# Mutating a nanobody against a PAS domain S-box-containing protein

The target is a PAS domain S-box-containing protein: MLENLSLSTIAAMLDTLPVDLTYMDEKDRIVWFSGHRIFNRPPEIIGRDVRECHKESSWPAIDTMIADFKSGASDLVEHFTDKSDGRKIRIRYMAVRDASGGYLGMVEMADDITSVRPSEPV

The starting nanobody, numbered sequentially along its chain: EVQLVESGGGLVQPGGSLRLSCAASGFTRFIGFMSWVRQAPGKGLEWVATISSSSDYTDYVDSVKGRFTISRDNAKKSLYLQMNSLRAEDTAVYYCAKMAFDGDEWEIDYRGQGTLVTVSS

This is the structural model for those sequences.
């Protein structure tokens, strides 16, 4: 029940997750990012196109992903990268939609999987 | 192919002015932060000025504040540096740079060949 949560409590809950979250709106602008950071986000990028945080060599893949999210052809793109400090990072982009399926933007979620173990058989 | 081509450098007396231009080509979109950086003889690269996509944010190294003005014309895919009240210490090769953020720091994604500015009497 969202009516039982203040915005400050929701923000604190999101910041407690061990994941790096960034939200882009339906116009591809960076609007918000959570406090647990794997990738730094300088404050001057708020309101700017998400591509400004990526090298131009990455823009064709971003264009395809966003087009697929906007058309409904996809809701999730996943990839992996290594940071120079040795961490292994899983990055997932997910379409955000309202109750009627209208596109509201996308969220980027990054988590550190360097020490993640497979589940043991039961 | 992405290219940045600087022009407008030359020899000028102290107190003089120059206007540098940078023509961009091969970009699918001319968006993102653009910068001027310079390299004095025998020195490393020094950041000079930065401008955002919409020109609503500009910043300068302290040594050029009030003397240099960065601007851009997105319709012409061009970046400019107006340099006034030039000093001998402004002598350098000036590079146009397209900036990107790699998730940890701002870095140069593309840089031109540079244009030489010599300030000498």

All structures and binding changes here are computed predictions, not laboratory observations.

## Round 1: I31R/D109E

The binder's Ile31, in CDR1, rests against target Asp49 and Trp59. Its Asp109, in CDR3, touches target Lys55 and hydrogen-bonds to the backbone of Glu56.

Computationally, the double mutant binds less well than the starting design, which remains our reference, the best design so far. It cannot be placed reliably on the target, so contacts cannot tell us which mutation hurts.

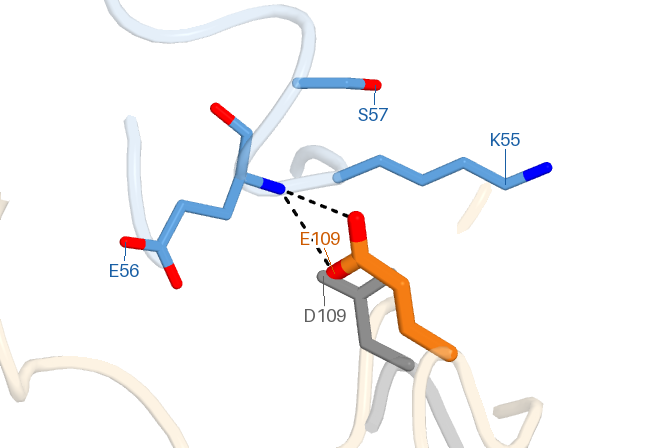
D109E near target Lys55, Glu56 and Ser57, with the old side chain gray, the new one orange and target residues blue. In every panel, a dashed line is a polar contact in that particular model; a bond that most other predictions lack is treated as absent in the text.

## Round 2: F101Y

Phe101, in the binder's CDR3, lies against target loop residues Asn40 and Pro42.

If F101Y goes ahead, the reference is predicted to be roughly matched, so the mutation is not kept. Tyrosine retains both contacts, reaches target Cys53 and hydrogen-bonds to the Asn40 backbone. That bond may only repay the cost of pulling a polar group out of water.

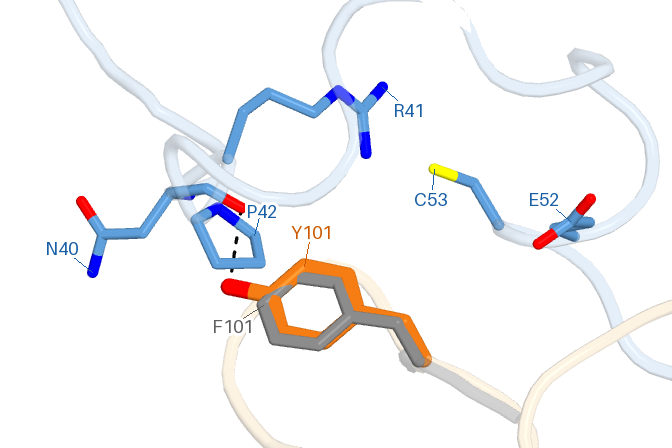
F101Y beside target Asn40, Pro42 and Cys53.

## Round 3: D104T/D109E

The binder's Asp104, in CDR3, forms a salt bridge with target Lys83, while its Asp109 meets target Lys55 and Glu56.

Once both are replaced, the binder is predicted to hold the target far more loosely, and the reference stands. No dependable binding geometry emerges. Threonine cannot form the salt bridge, but the longer glutamate could also be responsible.

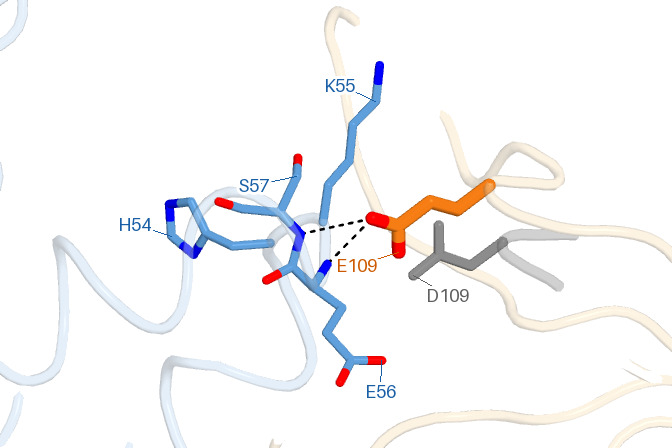
D109E with target His54, Lys55, Glu56 and Ser57.

## Round 4: F33M

Phe33, in the binder's CDR1, leans on target Arg48.

The verdict on F33M: predicted affinity falls far below the reference, so phenylalanine stays. The mutant's placement is uncertain. A flat aromatic ring suits arginine's flat, charged end, and flexible methionine is probably a poor substitute.

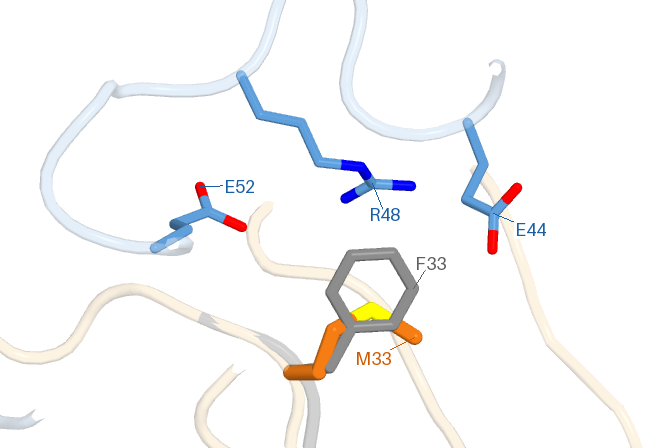
F33M near target Glu44, Arg48 and Glu52.

## Round 5: I31N

The binder's Ile31, which touches target Asp49 and Trp59, now changes alone.

Put simply, I31N is predicted to make the binder stick less tightly, and it is dropped. There are no trustworthy contacts to inspect, but a short, polar amide may offer too little nonpolar surface beside the tryptophan.

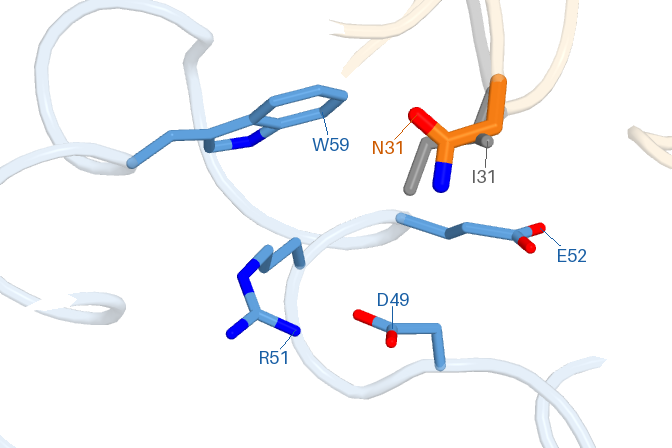
I31N among target Asp49, Arg51, Glu52 and Trp59.

## Round 6: F33Y/F101Y

Two binder rings gain a hydroxyl: Phe33, against target Arg48, and Phe101, against target Asn40 and Pro42.

Predicted engagement of the target wanes sharply, leaving the reference in place. The complex is too uncertain to read. Since F101Y alone is neutral, suspicion falls on F33Y, whose hydroxyl may not fit.

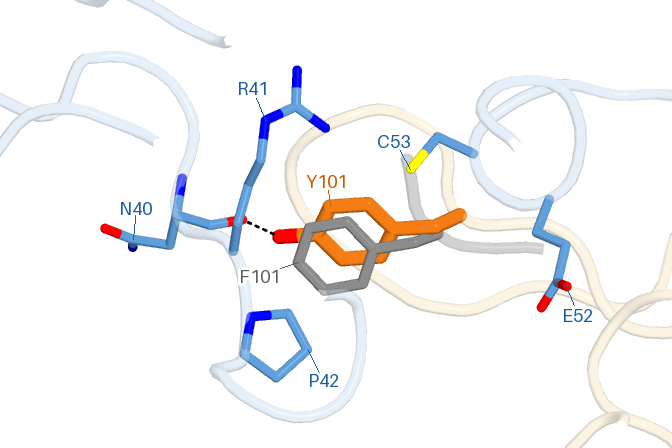
F101Y near target Asn40, Arg41 and Pro42.

## Round 7: G32K/D109E

Gly32, in the binder's CDR1, only grazes target Glu52. Binder Asp109 sits against target Lys55 and the Glu56 backbone.

Computationally, this variant binds far less favorably than the reference and is discarded. It finds no convincing position on the target. D109E has now appeared in three losing pairs, which casts doubt on it without separating its effect from the lysine's.

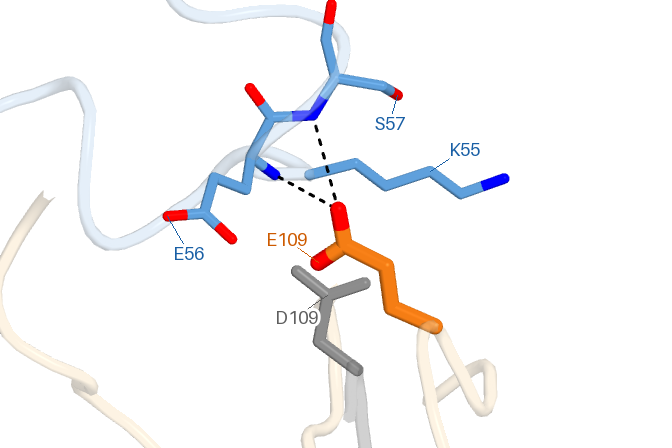
D109E alongside target Lys55, Glu56 and Ser57.

## Round 8: E107H

Glu107, in the binder's CDR3, lies along target Lys55 and forms a salt bridge with it.

If E107H goes ahead, the reference is expected to be much the better binder, so glutamate stays. Histidine's contacts cannot be assigned. It is mostly uncharged and probably complements the lysine poorly.

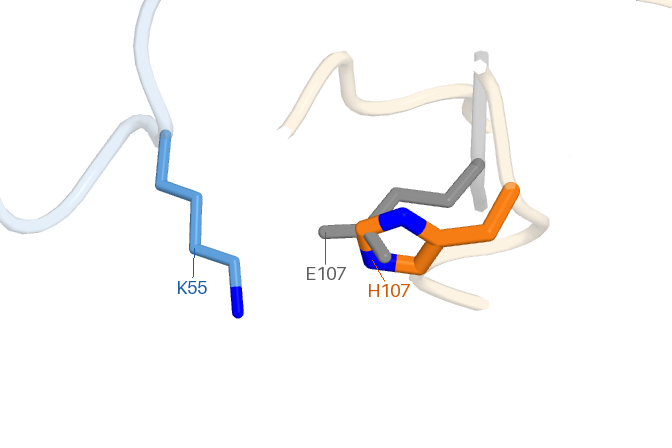
E107H next to target Lys55.

## Round 9: F33E/F101Y

The binder's Phe33, on target Arg48, becomes an acid, while its Phe101, on target Asn40 and Pro42, again becomes tyrosine.

With this pair in place, modelled binding is far looser, and the reference holds. The model gives no reliable arrangement. Glutamate could in principle pair with Arg48, but an opposite charge apparently cannot replace the ring.

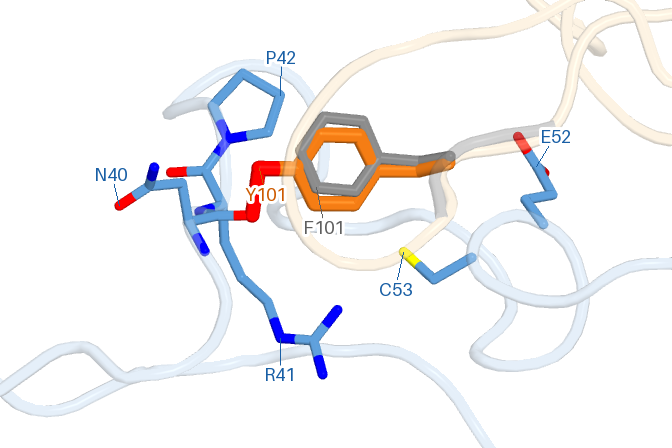
F101Y with target Asn40, Pro42 and Glu52.

## Round 10: F30W/F101Y

Phe30, in the binder's CDR1, has no lasting contact with the target. Binder Phe101 touches target Asn40 and Pro42.

The verdict on F30W/F101Y: predicted affinity is about the same, and the reference is unchanged. Tyr101 repeats its round 2 contacts, and binder Ile31 picks up target Glu52. Trp30 makes no steady contact either, which probably explains why its bulk is tolerated.

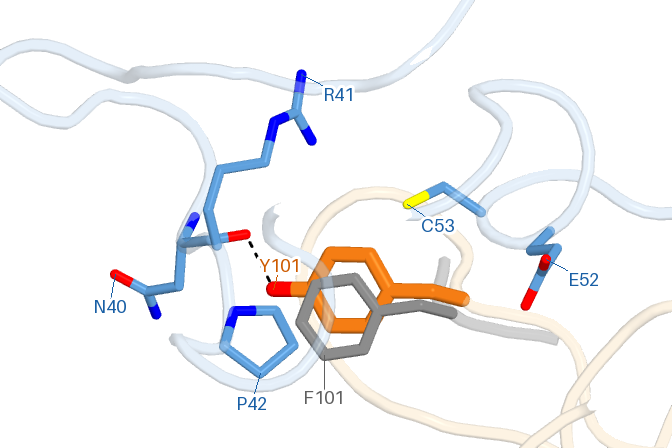
F101Y beside target Asn40, Arg41 and Cys53.

## Round 11: F33L/F101R

The binder gives up two rings, Phe33 at target Arg48 and Phe101 at target Asn40 and Pro42.

In short, the pair is predicted to make the binder stick far less tightly, and neither mutation is kept. No clear binding mode appears. Every replacement of Phe33 has accompanied a large loss, though the new arginine might also be repelled by target Arg41.

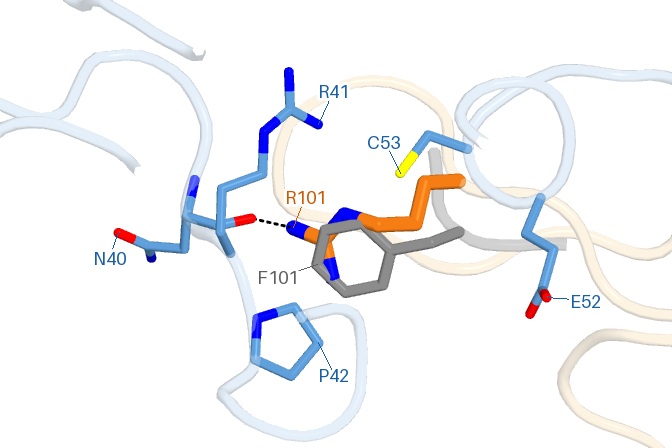
F101R near target Asn40, Arg41 and Pro42.

## Round 12: S54D/D102G

Ser54, in the binder's CDR2, just brushes target Arg48. Asp102, in its CDR3, has no consistent partner on the target.

Predicted engagement strengthens, and this variant becomes the reference. Asp54 forms a salt bridge with Arg48. Binder Phe101 gains contact with target Arg41 and Cys53, including a backbone-to-backbone hydrogen bond with the latter, while binder Ile31 leaves target Asp49.

The new charge pair may help, and glycine's flexibility may let CDR3 settle closer. Neither mutation is tested alone, so the credit cannot be divided.

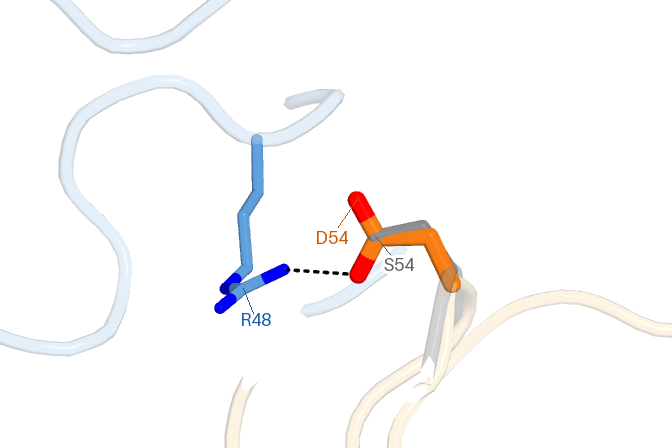
S54D beside target Arg48.

## Round 13: I31R/F101L

In the new reference, binder Ile31 touches target Glu52 and Trp59. Binder Phe101 contacts target Asn40, Arg41, Pro42 and Cys53.

Computationally, I31R/F101L binds more favorably than the reference and replaces it. Leu101 trades Asn40 for target Ile45 and keeps the backbone bond to Cys53, while Arg31 only skims target Glu52, Glu56 and Trp59. Binder Ser53 and the Gly103 backbone gain hydrogen bonds to target Glu52 and Arg41, respectively, and binder Tyr110 meets Glu56.

The salt bridges from binder Asp54 and Glu107 disappear, so neither seems indispensable in this setting. Branched leucine may fit the nonpolar patch better than a ring, although its effect is not isolated.

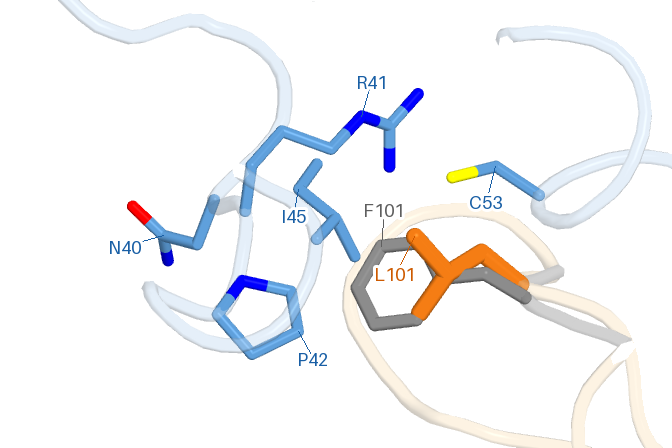
F101L among target Arg41, Pro42, Ile45 and Cys53.

## Round 14: G32I

The binder's Gly32, lacking a side chain, makes only glancing contact with target Glu52.

If G32I goes ahead, the reference is predicted to be outperformed, so this variant takes over. Ile32 rests on target Trp59, and covering that ring with a hydrophobic side chain is the likely benefit. Binder Arg29, Arg31 and Phe33 also gain contact with target Arg51, Glu52 and Ile45, respectively. In exchange, binder Phe27 and Lys98 lose interactions with target Glu56, and binder Asp56 loses its salt bridge to target Arg48.

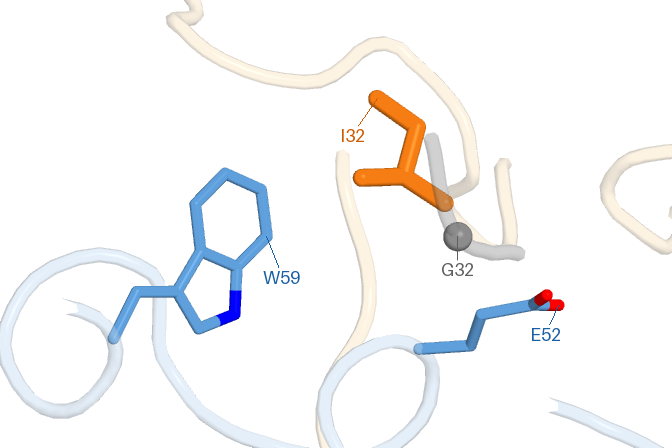
G32I with target Glu52 and Trp59.

## Round 15: R31L/D104G

Binder Arg31 now forms a salt bridge with target Glu52. Binder Asp104 forms one with target Lys83 and hydrogen-bonds to the target's Asn40 backbone.

Once both are replaced, the binder is predicted to grip far more loosely, so the reference stays. Leu31 hardly reaches target Asp49, Glu52 and Trp59, and Gly104 only brushes target Phe39 and Asn40. Binder Gly102 and Gly103 lose their backbone bonds to target Arg41. Removing polar anchors from two loops probably explains the drop, though their shares are unknown.

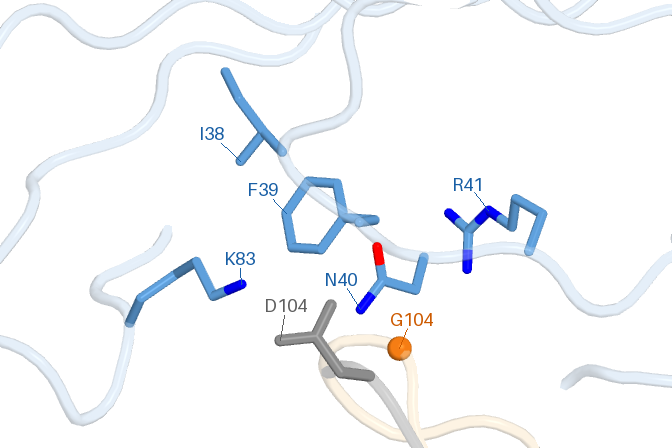
D104G near target Phe39, Asn40, Arg41 and Lys83.

## The final design: I31R/G32I/S54D/F101L/D102G

The best design overall comes from round 14: EVQLVESGGGLVQPGGSLRLSCAASGFTRFRIFMSWVRQAPGKGLEWVATISSDSDYTDYVDSVKGRFTISRDNAKKSLYLQMNSLRAEDTAVYYCAKMALGGDEWEIDYRGQGTLVTVSS

It is predicted to bind far better than the starting nanobody, with a confidently modelled interface that includes the salt bridge from binder Asp54 to target Arg48.

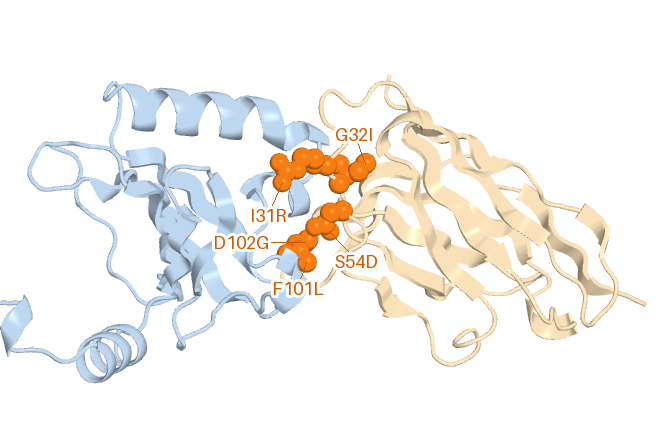
The final complex, with the target pale blue, the binder pale orange and the mutated side chains as orange spheres.

## What this target wants

The predictions favor nonpolar packing surrounded by matched charges. On the binder, that means isoleucine at 32 against target Trp59, phenylalanine at 33 against target Ile45 and Arg48, and a hydrophobic residue such as leucine at 101 against target Pro42, Ile45 and Cys53. Glycines at binder positions 102 and 103 offer backbone hydrogen bonds to target Arg41.

Around these, the favored design pairs binder Arg29, Arg31, Asp54 and Asp104 with target Asp63, Glu52, Arg48 and Lys83, respectively, though none of these pairs is tested in isolation.

The predictions argue against replacing binder Phe33, even with tyrosine, and against asparagine at 31 or histidine at 107. Keeping aspartate at 104 and 109 also looks prudent, although that evidence comes only from paired mutations.